The target is pyridoxamine 5'-phosphate oxidase from Fibrobacter.

Target sequence: MSFIDDMFSPHPQRDEVLFAVVSGGNWGRLPSGYVLCSDGRIYLYKKATLNTSWNLLGTNSKMAEEVAELIKVNDNRISALPEDTFCQGITDGCFTEILFSGKHCVSYMIEHCPDTEEIIFWHNEIVRCIREYGYLQDYPLLERRS

Starting antibody Fv, with the heavy chain (HC) and light chain (LC) each numbered sequentially: VH: EVQLQESGPSLVKPSQTLSLTCSVTGDSVTNVKWSWIRKFPGNKLEYMGYILVNGSTSYHPSLKSRISITRDTSKNQYYLQLNSVTTEDTATYYCASMAMKVWGAGTTVTVSS VL: DIVLTQSPATLSVTPGDSVSLSCRASQSIFSALHWYQQKSHESPRLLIKYASSLHSGIPSRFSGSGSGTDFTLSINSVETEDFGMYFCQQSMSELPTFGGGTKLEIK

Predicted complex (target, then binder):
Amino acid sequence: MSFIDDMFSPHPQRDEVLFAVVSGGNWGRLPSGYVLCSDGRIYLYKKATLNTSWNLLGTNSKMAEEVAELIKVNDNRISALPEDTFCQGITDGCFTEILFSGKHCVSYMIEHCPDTEEIIFWHNEIVRCIREYGYLQDYPLLERRS
Amino acid sequence: EVQLQESGPSLVKPSQTLSLTCSVTGDSVTNVKWSWIRKFPGNKLEYMGYILVNGSTSYHPSLKSRISITRDTSKNQYYLQLNSVTTEDTATYYCASMAMKVWGAGTTVTVSS
Amino acid sequence: DIVLTQSPATLSVTPGDSVSLSCRASQSIFSALHWYQQKSHESPRLLIKYASSLHSGIPSRFSGSGSGTDFTLSINSVETEDFGMYFCQQSMSELPTFGGGTKLEIK
């Protein structure tokens, strides 16, 4: 079951989403992440045992326009990203799912998996853009690790 | 249409503080990141620092001890303050937004006795 | 600290020539490399974003290529209005850095 496919109801619908990142699955950790909508709403998402929470951090249409332009200008590179990447040999790891507008990438152990360098790069470019508007400052960028 | 205009002194004495103002029209000073960039004689560009939407700042490591970037939302302006200037701070100073791809016309500041 | 090295420092050409300007990064920046033009007494003007994407309103004689550490700005059939300074700029680090520039001048 995809975390991203499971999260959208009744709050932002998938067609409203410009960028989303959801991680979970390690050490019993329930899925959590962040979502940017096309209209500029930015949320933290956390699934809990009894409830799912959507915390609206703010709304900034200029931020969404800049992220949309970044994705549009680089569509040929982003659309070519691998949809599924897997690091073998790790048994209690974490899945990370990233939605780049209409492109969905699923990675098991994204920072250790081969073939994730470009996924990490584009994720980090979008997060840096969002950070320039004062959101997600406490969420670390992804790094490729050995 | 967003426009940026630098203002301030064209001559500052060594050891004094350089203060520049950027006046922003066509958008709010709190809506995007705003930057100061300078071009030295010899055409080298240096990104001095920026102020974010939430008021947080980041500065070039060589300038951290003497630079301050601030803003005034009621005047729709943001500011550069550079303390303890030397002749090596002689440059053309630009206000800019890289996100909006807009630059001011620049103001030339000479640091001289 | 990502250092951008531009070469040549000066390029003397006749209008109608085609030219290439080089920018080399001290570490991989993927495609986070942008090109600016600055004519005398003007502010910088964005030409190319993300190594190869032409900015709106820029003539198609400008093009960019490269990824990783090696980047090229090309001008096909230089026009008299193209003379001036050309800078590369990286956006991968928290604070951008600029290359030292290439002066394009008339021969």

Every structure and every effect on binding described here is predicted by computation rather than measured.

The first trial, LC A32S in CDR-L1, makes the modelled interaction weaker. Serine keeps alanine's packing against target F121 and adds a hydrogen bond to target E125, but LC Y50 loses its own bond to that glutamate. The new hydroxyl may simply displace a better partner, at a cost that contacts gained by the HC do not repay. The starting design remains the parent.

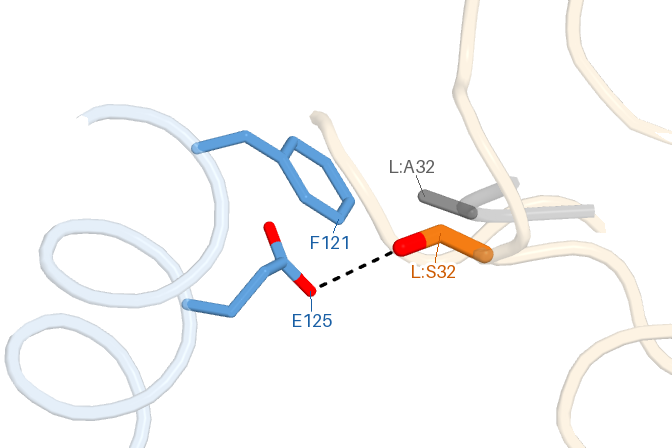
LC A32S beside target F121 and E125, with the old side chain in gray, the new one in orange and target residues in blue. Throughout, dashed lines are the polar contacts of just the one model drawn; a bond that most other predictions lack is treated as absent in the text.

With LC S53G in CDR-L2, the modelled interaction gets stronger. Serine and glycine both only graze target V73, so the local contacts do not explain the gain. Farther away, HC A99 comes to rest against target E132 and Y133, and HC M100 against Y133. Glycine's small size or backbone freedom may let the Fv settle differently. This design becomes the parent.

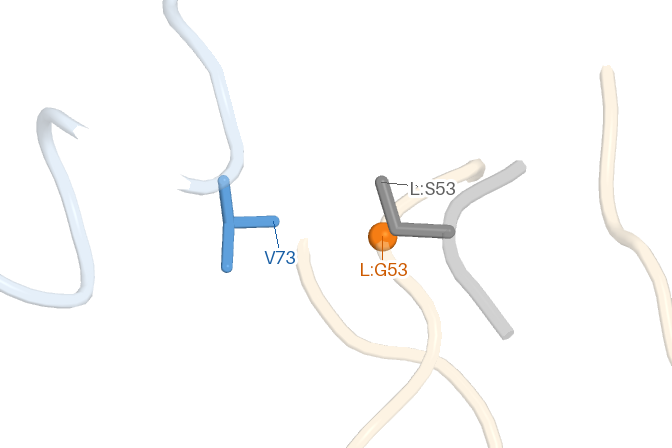
LC S53G near target V73.

The next trial pairs HC V32T in CDR-H1 with LC F30H in CDR-L1, and the modelled interaction strengthens. Threonine, branched like valine, still packs against target Y133 and replaces packing on target E132 with a hydrogen bond to its backbone. Histidine keeps a ring against target E118 and F121, leaves E117 and forms a hydrogen bond to E118. Elsewhere, HC N31 bonds to target N60 and HC K101 pairs with target E69, while the packing by HC A99 and M100 disappears. Both mutations add polarity with little change of shape, which plausibly suits this acidic surface, but their effects cannot be separated. Both are carried forward.

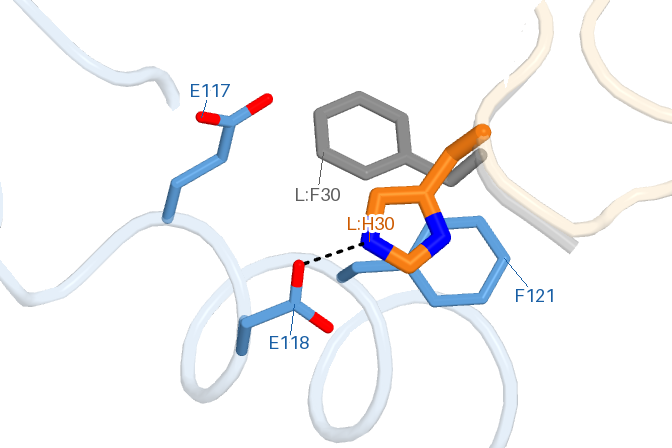
LC F30H with target E117, E118 and F121.

HC V53R in CDR-H2 weakens the modelled interaction. Valine lies against target Y133 and G134, where a helix gives way to a loop, whereas arginine keeps only G134 and finds no salt bridge. A compact nonpolar side chain seems to fit beside the tyrosine better than a long charged one, and valine stays.

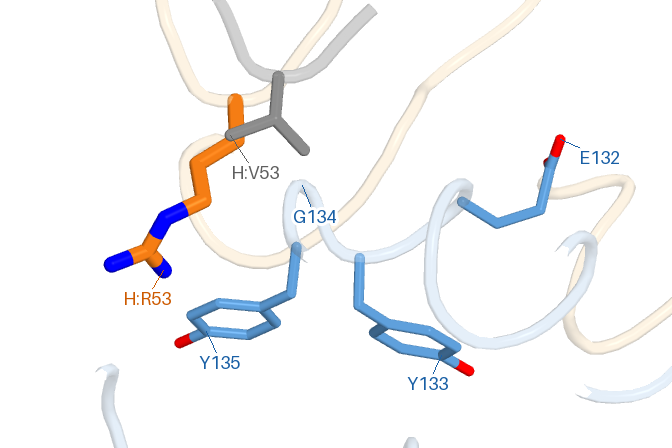
HC V53R with target E132, Y133, G134 and Y135.

After HC A99R in CDR-H3, the modelled interaction is stronger. Alanine offers only a backbone hydrogen bond to target E132. Arginine forms a salt bridge with that glutamate and packs against both it and target C129. The added reach and complementary charge probably outweigh the losses on the other chain, where LC S31 trades its hydrogen bond to target R77 for packing, and LC S31 and Y50 come away from target F121. The mutation joins the parent.

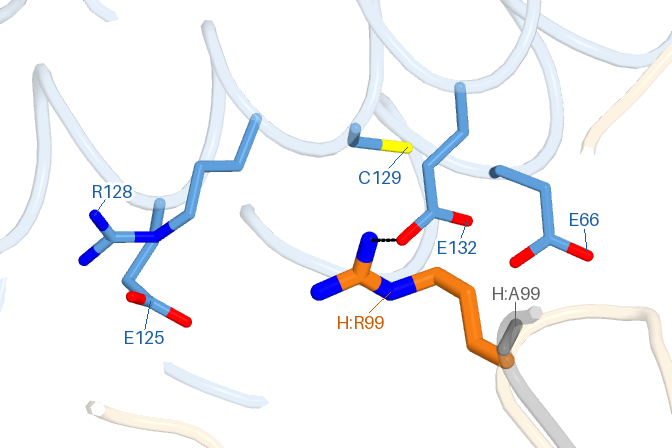
HC A99R among target E66, E125, R128, C129 and E132.

LC I29T in CDR-L1 leaves the modelled interaction about the same. Either side chain makes only marginal contact with target F121. Nearby, LC S31 regains its hydrogen bond to target R77 and meets target W122, without evident benefit. The parent keeps isoleucine.

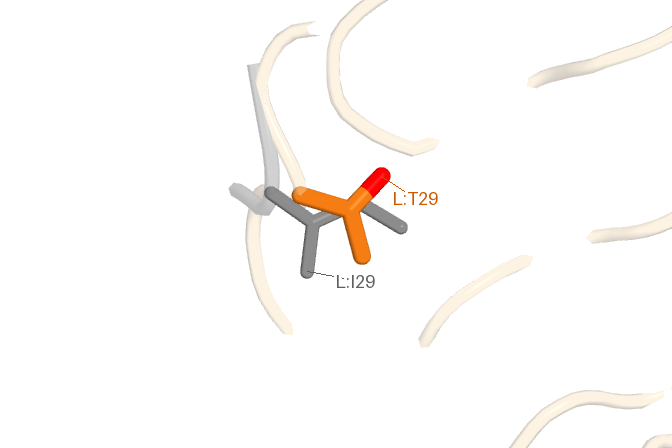
LC I29T, with no target residue close enough to be drawn.

HC T32Q makes little difference to the modelled interaction. Glutamine has no steady contact with the target, giving up threonine's bond to the E132 backbone and its packing on Y133. Other CDR-H1 hydrogen bonds go too, but HC L52 and V53 gain contacts with target E132. CDR-H2 may be compensating for what CDR-H1 releases. Threonine is retained.

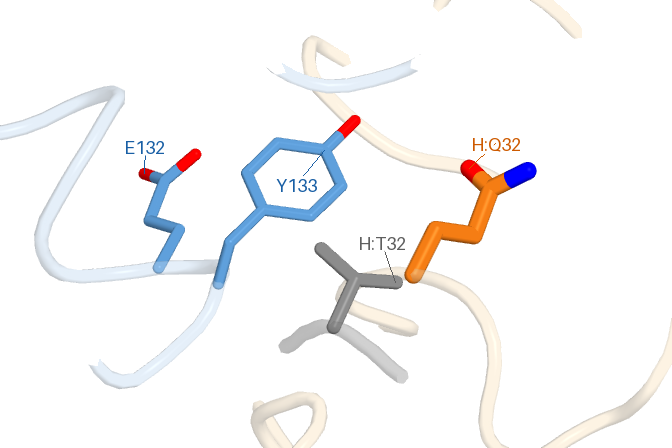
HC T32Q beside target E132 and Y133.

With HC K33D in CDR-H1, the modelled interaction gets much weaker. Lysine holds target E132 through a salt bridge, packing and a hydrogen bond between the backbones. With aspartate, the antibody cannot be placed reliably on the target, so there are no new contacts to interpret. Repulsion between the two carboxylates is the likely cause, and the mutation is dropped.

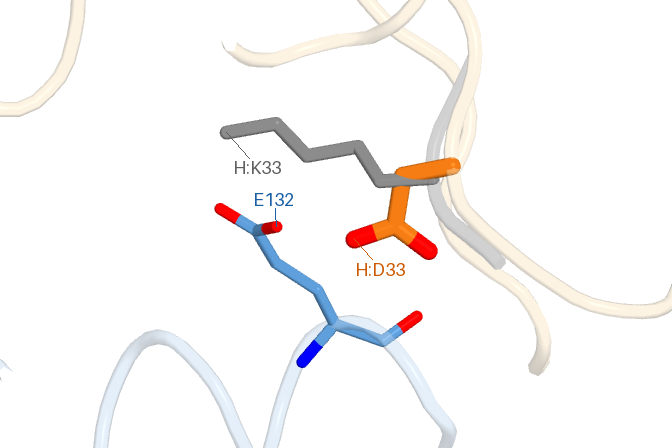
HC K33D with target E132.

The framework mutation LC K49M leaves the modelled interaction essentially level. Methionine preserves lysine's packing against target V73 but loses both the packing and the salt bridge with target E69. That bridge may be worth little, as is common for ion pairs open to water, or new contacts from LC Y50 to target F121 and LC G66 to target R77 may offset it. The parent is unchanged.

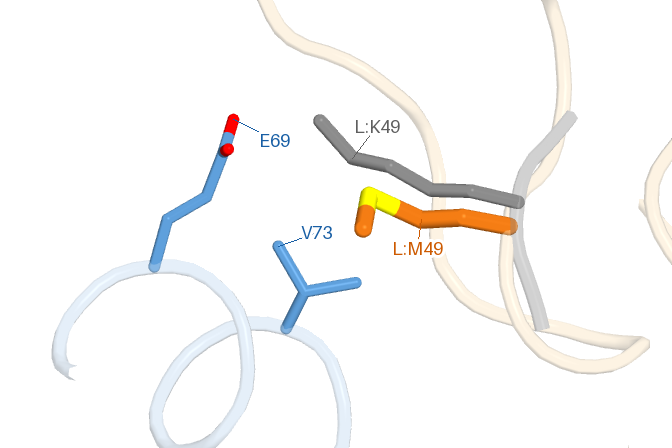
LC K49M beside target E69 and V73.

Combining LC I29R with LC G53L makes the modelled interaction far weaker. Arginine, like isoleucine, hardly reaches target F121, while leucine now presses against target V73. Some contacts appear elsewhere, but HC G26, N31 and T32 lose their hydrogen bonds to target K62, N60 and E132. Bulk at LC 53 may shift the Fv, which would fit glycine's advantage over serine, although the arginine could equally disturb CDR-L1. Neither mutation is kept.

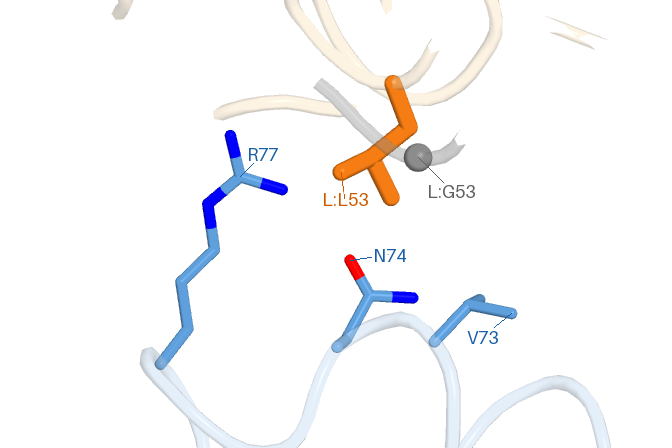
LC G53L with target V73, N74 and R77.

LC S91I in CDR-L3 gives a weaker modelled interaction. Both residues sit at the fringe of contact with target E125, so the contacts offer no explanation. A larger nonpolar side chain might crowd the neighbouring loops or sit poorly near the carboxylate. Serine stays.

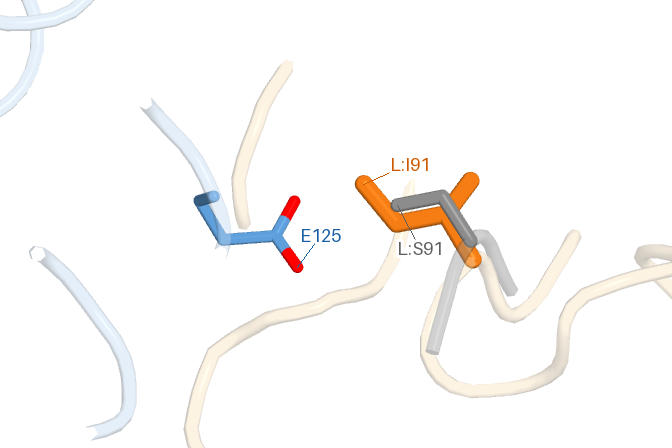
LC S91I near target E125.

The modelled interaction holds steady with LC A32V. Valine rests on target F121 as alanine does. LC H30 gains packing on target W122, and LC Y50 exchanges packing on target E125 for V73 while keeping its hydrogen bond to E125. This suggests that serine's drawback at LC 32 is its competing hydroxyl rather than its size. The parent keeps alanine.

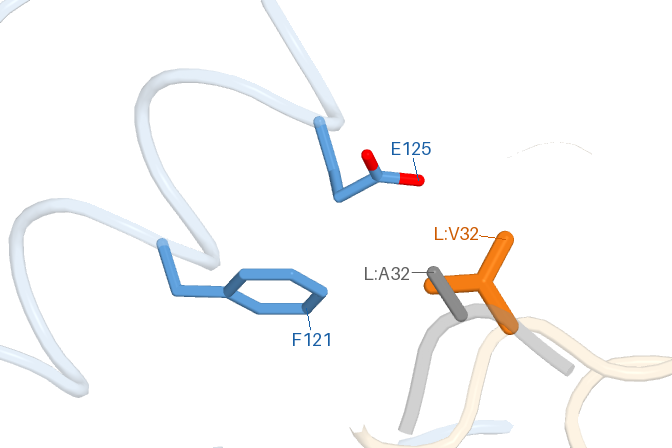
LC A32V beside target F121 and E125.

HC T32V together with LC A51T in CDR-L2 produces no clear change in the modelled interaction. The restored valine packs against target E132 and Y133 without the bond to the backbone, and LC 51 only brushes target R77 before and after. Threonine's hydrogen bond therefore looks dispensable, though the accompanying mutation could mask a cost. Neither is carried forward.

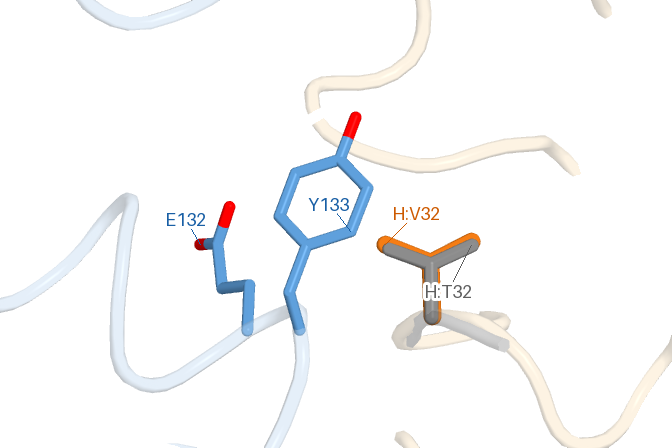
HC T32V with target E132 and Y133.

Under LC S31P in CDR-L1, the modelled interaction weakens. Serine lies against target R77, whereas proline lies against target F121 and W122. Its neighbour LC H30 switches its hydrogen bond from target E118 to R77, and HC R99 gains a salt bridge with target E125 but loses its packing on C129 and E132. Proline's constrained backbone may reshape the loop and unsettle both chains' fit, and the parent keeps serine.

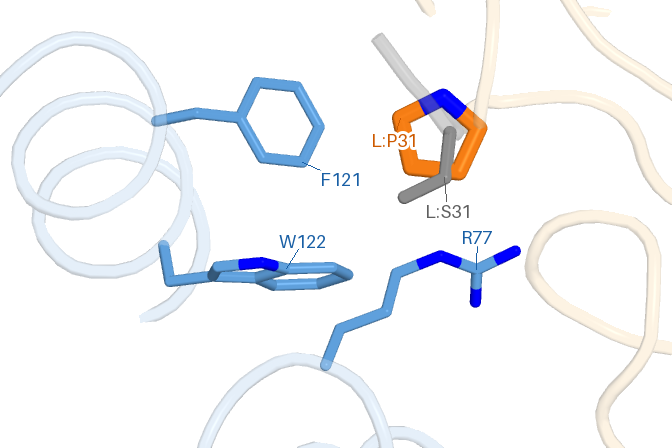
LC S31P among target R77, F121 and W122.

LC S91F makes the modelled interaction weaker. Unlike serine, phenylalanine packs against target E125, and HC R99 gains a salt bridge to E125 while losing its packing on target E132. A nonpolar ring is a poor replacement for the water around a carboxylate. Taken with the isoleucine result, this suggests that hydrophobic bulk is unwelcome here, and the mutation is discarded.

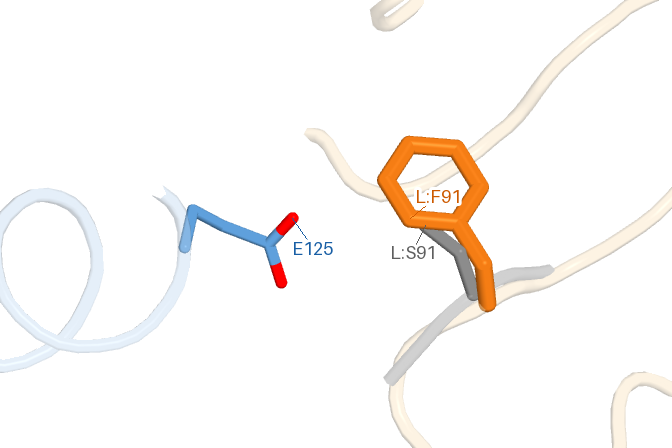
LC S91F beside target E125.

With HC M98P in CDR-H3, the modelled interaction is about as strong as the parent's. Methionine's packing against target E66 is lost, and proline makes only glancing contact with target E132. That packing appears to contribute little. Methionine remains.

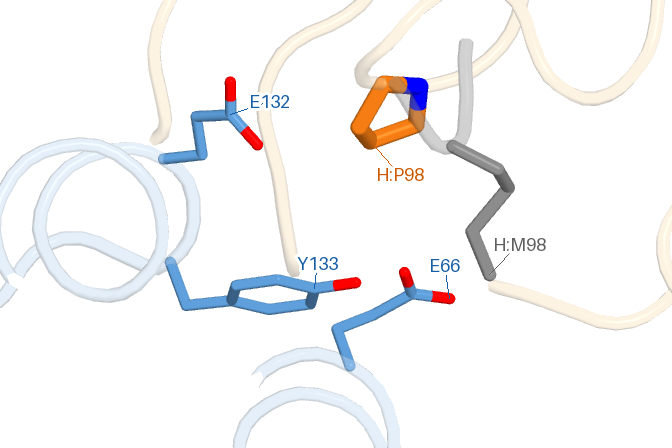
HC M98P with target E66, E132 and Y133.

The best design is the parent that carries HC V32T, HC A99R, LC F30H and LC S53G. Its modelled interaction is much stronger than the starting design's, and its interface is predicted with confidence.

Final sequence: VH: EVQLQESGPSLVKPSQTLSLTCSVTGDSVTNTKWSWIRKFPGNKLEYMGYILVNGSTSYHPSLKSRISITRDTSKNQYYLQLNSVTTEDTATYYCASMRMKVWGAGTTVTVSS VL: DIVLTQSPATLSVTPGDSVSLSCRASQSIHSALHWYQQKSHESPRLLIKYASGLHSGIPSRFSGSGSGTDFTLSINSVETEDFGMYFCQQSMSELPTFGGGTKLEIK

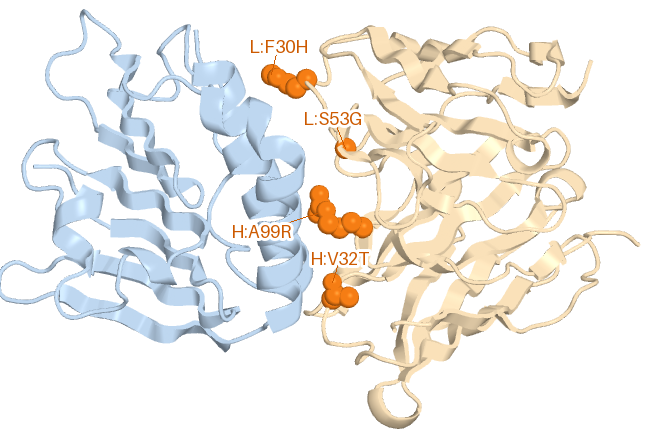
The whole final complex, with the target in pale blue, the binder in pale orange and the side chains that differ from the start as orange spheres.

The predictions favor a binder that meets this largely helical, acidic site with well-placed positive charge, above all lysine at HC 33 and arginine at HC 99 around target E132. Next to them, compact HC V53 suits target Y133 and G134, while HC 32 appears to accept threonine, valine or glutamine. HC D27 and K101 add salt bridges to target K62 and E66, though no trial tests them directly. Not every contact matters equally, since LC K49 and HC M98 can each be replaced with little predicted effect.

On the LC, the favored arrangement has histidine at 30 against target E118 and F121, a choice tested only alongside HC V32T. It also has a small nonpolar residue at LC 32 and glycine at LC 53. LC Y50, itself never mutated, spans target L70, N74 and W122, and its hydrogen bond to target E125 seems worth protecting. The predictions argue most firmly against an acid at HC 33 and the combination of LC I29R with G53L. They also disfavor arginine at HC 53, proline at LC 31, serine at LC 32 and large hydrophobic side chains at LC 91.